Side-chain edits in a minibinder against HmuY

A tyrosine on one strand of HmuY, a heme-binding protein from Porphyromonas, marked the site covered by this 66-residue minibinder. In the starting model, all three binder helices met that tyrosine, while helix 2 also reached a group of target phenylalanines. Nothing was measured here; every structure and outcome is a computed prediction.

Target sequence: MNRTIFISLVILAALSLTSCGKKPGEAPSPDASAKEYTQSKPTEFQGEWIYFSFATGKEVGGVTESNYQERSDWDIAFNSFFFRTNSGKSGKGKGGALKTDKQNLADVKEAPITGYGIDEDYVALGYNGKVIEHKTTANVVLSGISKIQLQPRVDIRLGEAIRFQGPPPTYTPNENIFIIRTADGKYAKVKFVSYSNAEGRPGYISFKYVYQADGSTKLN

Starting binder: MSKKEERIKLQKELWELIIKILRKKFGKENISEEKAKEVAAFILFQYMPSNEELKKIIEEAKKELE

This is the structural model for those sequences.
């Protein structure tokens, strides 16, 4: 019932950000206003992933577990609080993720050209009467440490962009700004906001972002 | 006891069993008790089986620890 009101409030907050000044004489870049994204539906562990494009600002249809590694039109993907970028074992793109030490989008003015983690083979754990090891691909910078990295000594970390703790379950967005390198080698700065929808149900990634469409490293 | 209260009891029981199973399977030196508690909680809350399914899973977990 109140989803329209909630969306309107988010739009108003985004509009207030559009008033940030831009220095004269700089090369064109996205205005300082951040865009917002909220995952359209929840995902289940071991289920389908949702894929997103910064260039369109929308979810990408038709990407599946059987074809995602060959698709070039997605940049970041979500399943629970695990993430993919279009890179490494998840795709042929130039993607990746980097965690900054900044907590405010405005404080991230330029993307580094190196230091991005690319996607790897990843193991997530489940239990259905036996321990199951769900083999997949994921980005460790965004997702945390996988079980496959337990040899010989490893800390299992349940999430990084969204941290899990429990019981009872608690999902906490990381305060740090992340930089996502897109499939085609462009940059976006991202602040994760929530893992819950307006009804308080978990499984809905939401974030604010500024995408540099011109391919430069400028994120101001 | 309500069905909700029974569910909480079953979930706590299964949670403790999964902690032991994880530490047995991966070795106590490779996963701390605190980390195993967190992983077990994630596993438990990924899906919501019925109380009858929880009871069956608990029996499977007990067998695995024998």
């Amino acid at each position: 019932m109140n989803r329209t009101i909630f969306i309107s409030l988010v739009i108003l907050a985004a509009l207030s950000l559009t008033s940030c000044g831009k220095k004269p004489g700089e090369a064109p870049s996205p205005d300082a206003s951040a865009k917002e994204y909220t995952q359209s539906k929840p995902t289940e562990f071991q289920g389908e992933w949702i894929y997103f494009s910064f260039a369109t600002g929308k979810e990408v249809g038709g990407v599946t577990e059987s074809n995602y590694q060959e698709r070039s039109d997605w940049d970041i993907a979500f399943n629970s609080f695990f993430f993919r970028t279009n890179s490494g074992k998840s795709g042929k793109g130039k993607g990746g993720a980097l965690k900054t030490d900044k907590q405010n989008l405005a404080d991230v003015k330029e993307a580094p050209i190196t230091g991005y983690g690319i996607d790897e083979d990843y193991v997530a754990l489940g239990y259905n009467g036996k321990v199951i090891e769900h083999k997949t691909t994921a980005n460790v910078v965004l997702s945390g440490i996988s079980k496959i990295q337990l040899q010989p000594r490893v800390d299992i970390r349940l999430g990084e962009a969204i941290r899990f703790q429990g019981p009872p379950p608690t999902y906490t967005p990381n305060e740090n700004i992340f930089i996502i390198r897109t499939a085609d080698g462009k940059y976006a700065k991202v602040k994760f906001v929530s893992y819950s929808n307006a009804e308080g149900r978990p499984g809905y990634i939401s974030f604010k972002y500024v995408y540099q469409a011109d391919g430069s490293t400028k994120l101001n | 006891m309500s069905k909700k209260e029974e569910r909480i009891k079953l979930q706590k029981e299964l949670w403790e069993l999964i902690i032991k199973i994880l530490r047995k399977k991966f070795g106590k030196e490779n996963i701390s008790e605190e980390k195993a508690k967190e992983v077990a909680a994630f596993i438990l809350f990924q899906y919501m089986p019925s109380n009858e399914e929880l009871k069956k899973i608990i029996e499977e977990a007990k067998k695995e620890l024998e």

Each step edited the best design so far, called the parent, and was compared with it.

In step 1, I21V and F42M together were predicted to help binding. Val21 in helix 1 kept the isoleucine's contact with target Tyr127. Met42 in helix 2 lay against target Phe81, Phe82, Leu158 and Phe164, as the ring had, and also reached Arg157. A flexible chain may have fitted this patch better, though neither edit was tested alone. Both were carried forward.

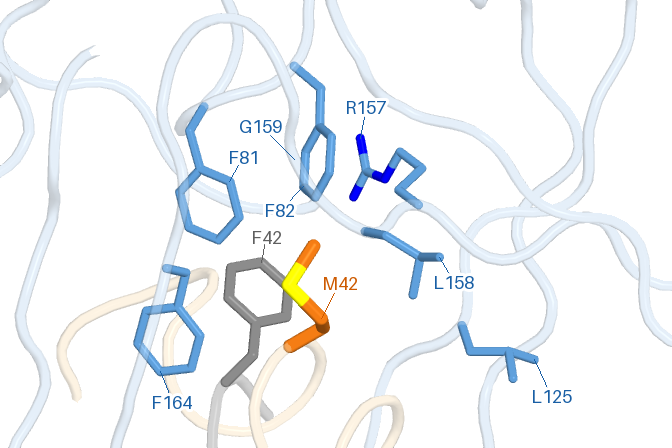
F42M, with the old side chain gray, the new one orange, and target residues including Phe81, Phe82 and Phe164 blue. In every panel, a dashed line is a polar contact in that particular model; a bond that most other predictions lack is treated as absent in the text.

With W15F and A61I included in step 2, the binder was expected to fall far behind the parent. Trp15 in helix 1 had rested on target Pro167, and Ala61 in helix 3 on target Tyr127. The variant could not be placed reliably, so its contacts offered no explanation, and it was dropped.

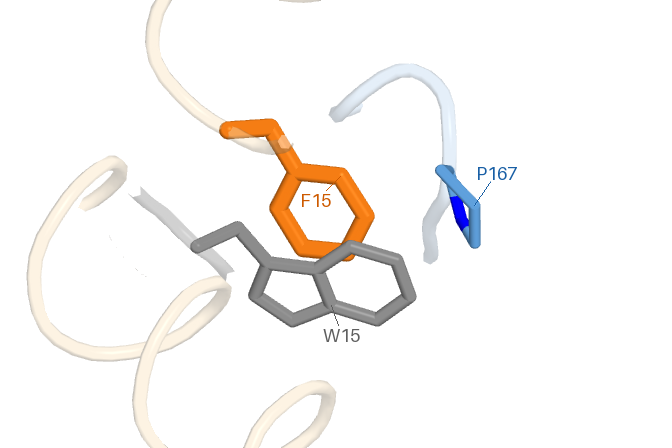
W15F beside target Pro167.

Step 3, L22K with M48V, was flagged for a large predicted affinity loss and discarded. Leu22 in helix 1 had grazed target Leu125 and Val131, while Met48 in a binder loop had leaned on target Pro202. No dependable complex emerged. A charge in greasy surroundings or a shorter loop side chain could have been responsible.

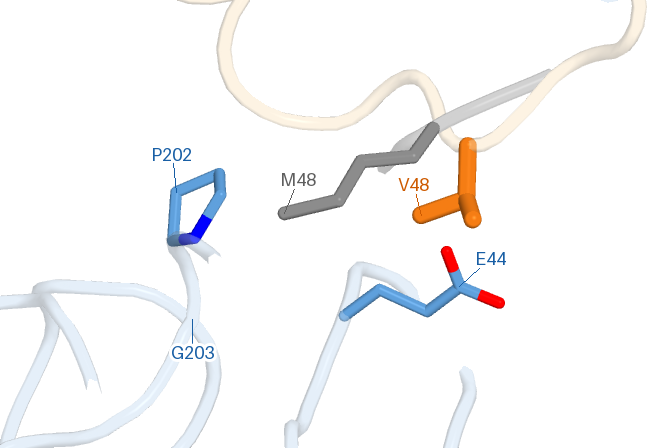
M48V laid onto the parent's pose, near target Glu44, Pro202 and Gly203.

The binder bearing Q46M and E64R, in step 4, badly underperformed the parent in the model and was set aside. Gln46 in helix 2 had hydrogen-bonded to target Arg157 and the Leu125 backbone, and Glu64 in helix 3 to target Tyr127. Methionine lacks glutamine's amide, which may have mattered, but the variant's placement was too uncertain to tell.

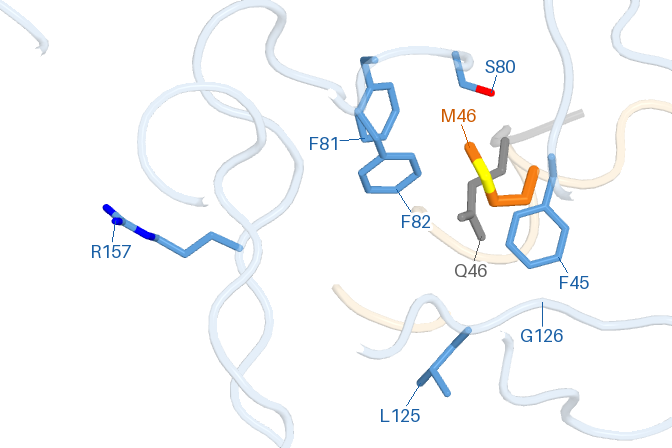
Q46M among target Phe45, Phe82, Leu125 and Arg157.

In step 5, Q46F alone was predicted to hinder binding and was not kept. The ring settled against target Ser80, Phe81 and Phe82, but the hydrogen bonds to target Phe45, Leu125 and Arg157 vanished, as did the one from binder Glu64 to target Tyr127. Aromatic packing apparently did not repay those polar links.

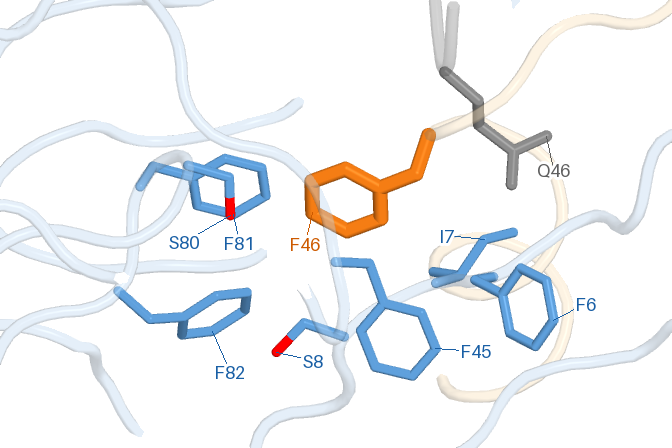
Q46F with target Phe45, Ser80, Phe81 and Phe82.

With M42I and A61L in step 6, the binder was expected to trail the parent by a wide margin. Binder Met42 had covered the target's phenylalanine patch, and binder Ala61 had sat against target Tyr127. Branching at the first position or bulk at the second might have spoiled the fit, but no trustworthy pose was available to check. The parent stayed.

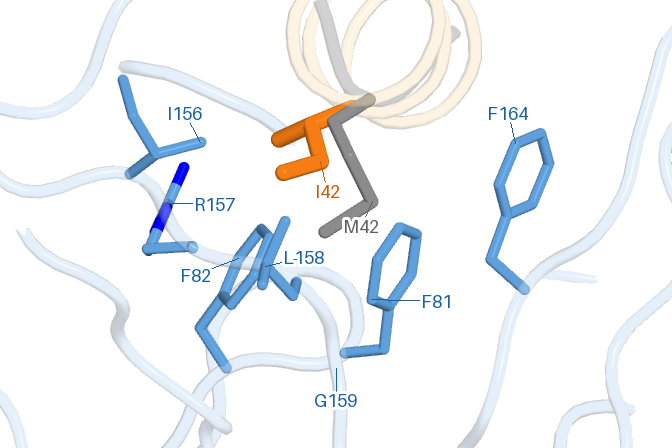
M42I laid onto the parent's pose, near target Phe81, Phe82, Leu158 and Phe164.

Step 7, I18L, was flagged for a large predicted affinity gain and became the parent. Both side chains packed from helix 1 onto target Tyr127. Elsewhere, binder Lys12 reached target Pro167 and binder Phe45 reached target Tyr171, while binder Met42 left target Leu158. Leucine branches farther from the backbone and suits helices better, so it may have seated the binder more comfortably. The contacts alone did not explain the size of the gain.

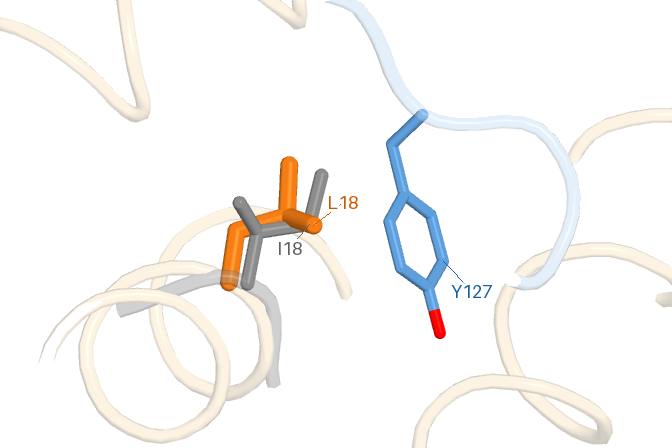
I18L against target Tyr127.

The binder bearing F45A and Y47N, in step 8, outperformed the parent in the prediction. The binder's Phe45, in helix 2, had spread across the target from Phe164 to Tyr171. Alanine kept Phe164 and Tyr171, including a backbone hydrogen bond to the latter, and added target Phe81. In the following binder loop, Asn47 only brushed target Glu44 and Phe45 and gave up the tyrosine's bond to the target Tyr127 backbone. Smaller side chains may have eased crowding, though the credit could not be divided. Both edits were carried forward.

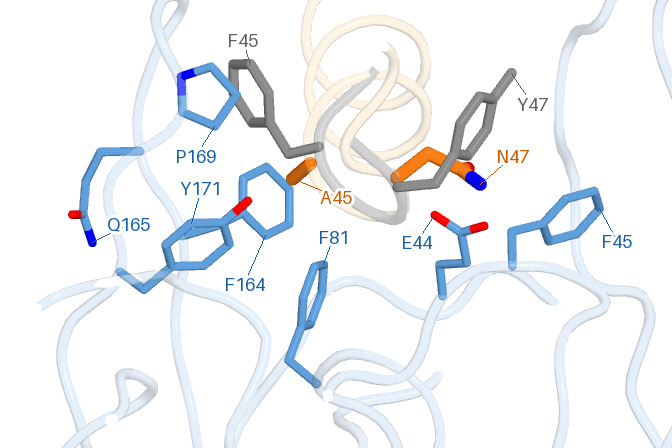
F45A and Y47N with target Glu44, Phe45, Phe81, Phe164 and Tyr171.

In step 9, I8Y with K12G was modelled as binding-neutral, and the parent stayed. In helix 1, Tyr8 rested on target Pro168 as isoleucine had, while Gly12 lost the lysine's contact with target Pro167. This edge of the interface seemed tolerant, unless the two effects cancelled.

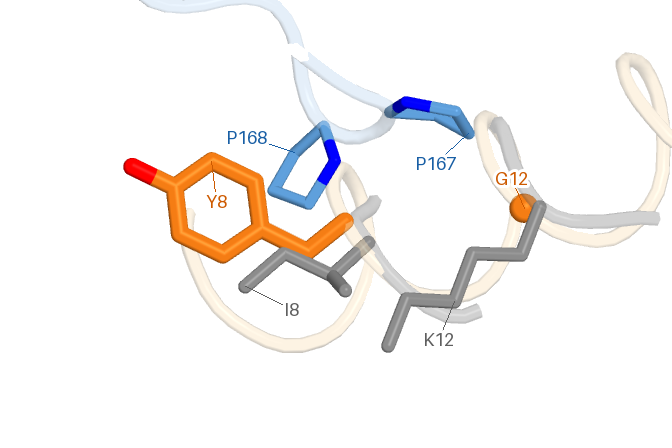
I8Y and K12G beside target Pro167 and Pro168.

With L44A included in step 10, the binder was expected to bind far more weakly than the parent. Leu44 in helix 2 had only skimmed target Pro167 and Pro169, and alanine made no lasting contact. Other binder residues shifted, however: Ile8 left target Pro168, Ala45 left target Phe81, and Gln46 lost its backbone bond to target Phe45, although Ala41 and Met42 gained packing. Leucine may have supported the binder's shape or seating, and it was retained.

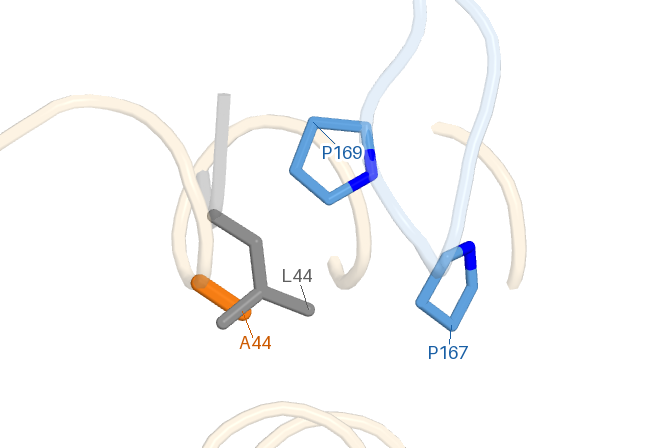
L44A near target Pro167 and Pro169.

Step 11, A61V, was flagged for a steep predicted loss of affinity and rejected. Valine still touched target Tyr127, but the backbone hydrogen bond to it was gone. Binder Val21 and Glu64 also lost their hold on that tyrosine, and binder Glu60 left target Gly129. There seemed to be room for only a methyl group, consistent with the poor showing of the pairs containing A61I and A61L.

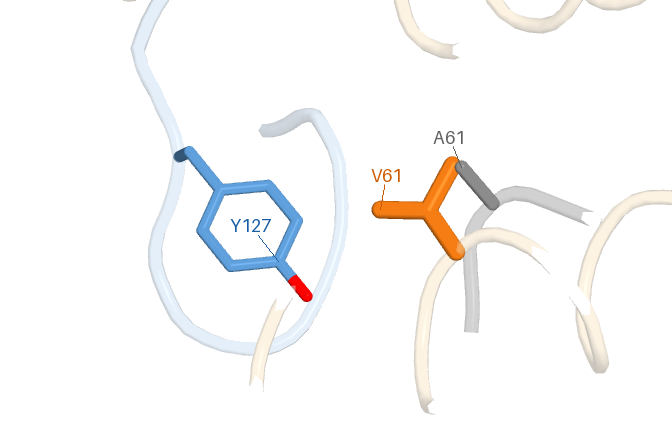
A61V against target Tyr127.

The binder bearing I43D and M48P, in step 12, fell far short of the parent in the model and was dropped. Ile43 in helix 2 had covered target Leu125, Gly126 and Tyr127, whereas aspartate packed only on Gly126 and bonded to the Tyr127 backbone. Proline, which has no backbone NH, lost the methionine's backbone bond to target Glu44, along with its packing on target Pro202. Either the charge on a hydrophobic stretch or the stiffened loop could have been costly.

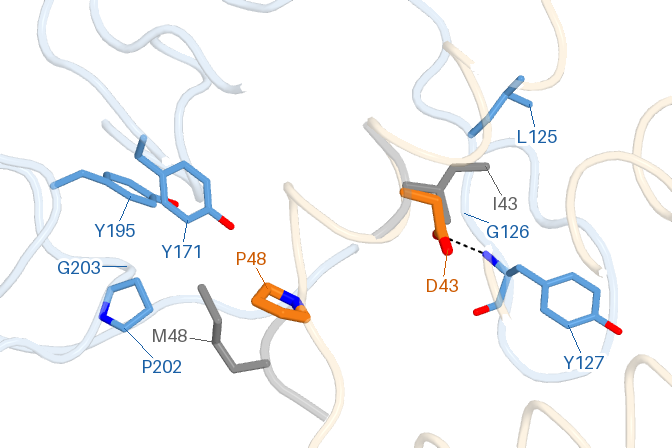
I43D and M48P with target Leu125, Gly126, Tyr127, Tyr171 and Pro202.

In step 13, N30V with E64I was predicted to leave binding about the same and was not adopted. Val30, in a binder loop, packed on target Leu150, which asparagine had hardly reached. Ile64 gave up the hydrogen bond to target Tyr127, and contacts with that ring passed from binder Val21 and Ala61 to Leu14 and Ile57. Gains and losses may have balanced.

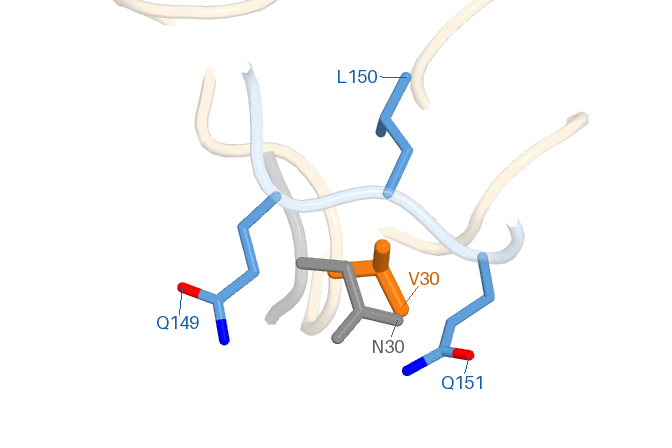
N30V near target Gln149, Leu150 and Gln151.

With K25A and V39I in step 14, the binder was expected to track the parent closely, and the parent stayed. Ala25 in helix 1 lost the salt bridge to target Glu133 and most of the contact with Val131, while Ile39 in helix 2 sat more firmly on target Ile156. Either the salt bridge was worth little or the added packing offset it.

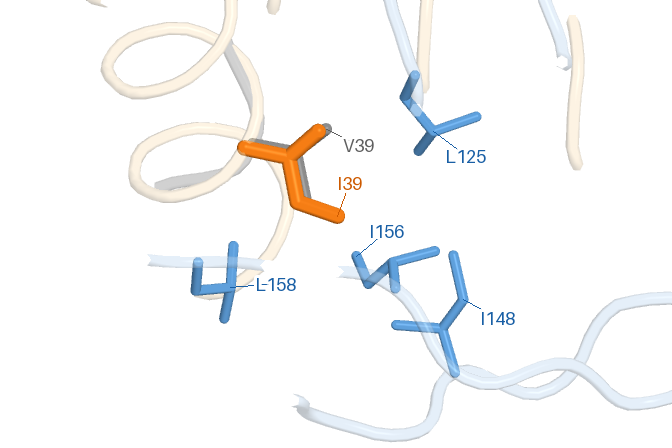
V39I among target Leu125, Ile148, Ile156 and Leu158.

Step 15, Q46I with E64L, was flagged for a large computed drop in affinity and was not kept. Ile46 still lay against target Phe45, Phe81 and Phe82 but made none of the glutamine's hydrogen bonds, and Leu64 lost the bond to target Tyr127. Since the pair containing E64I had been tolerated, binder position 46 was the likelier cause, though this step did not isolate it.

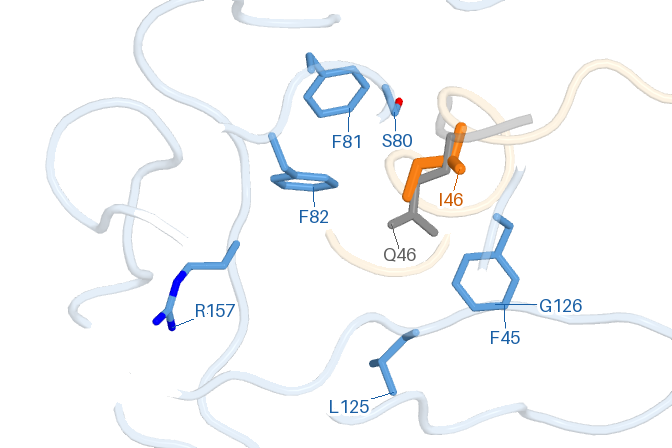
Q46I among target Phe45, Phe81, Phe82, Leu125 and Arg157.

The best design overall came from step 8. It carried I18L, I21V, F42M, F45A and Y47N, had a confidently modelled interface, and was predicted to bind far better than the start.

Final binder: MSKKEERIKLQKELWELLIKVLRKKFGKENISEEKAKEVAAMILAQNMPSNEELKKIIEEAKKELE

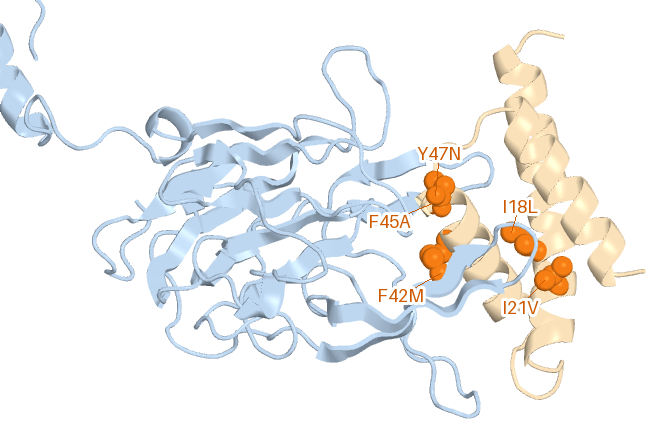
The final complex, with the target pale blue, the binder pale orange, and side chains that differ from the start as orange spheres.

The predictions favored a close hydrophobic fit around target Tyr127, made by binder Leu18, Val21, Ile43, Ile57 and Ala61. Single edits gave the clearest support for leucine at 18 and alanine at 61. Beside the target's phenylalanines, the models preferred binder Gln46, which both packed and hydrogen-bonded, and they favored keeping binder Leu44 despite its scant target contact. Binder Val21, Met42, Ala45 and Asn47 were favored only as members of pairs, and the case for keeping Trp15, Leu22, Ile43 and Met48 likewise rested on paired edits. Binder positions 8, 12, 25, 30, 39 and 64 each tolerated a change within a pair. By these predictions, the things to avoid were extra bulk at 61, a hydrophobic replacement at 46, truncation at 44 and, less certainly, a charge at 22 or 43 or the loss of methionine at 48.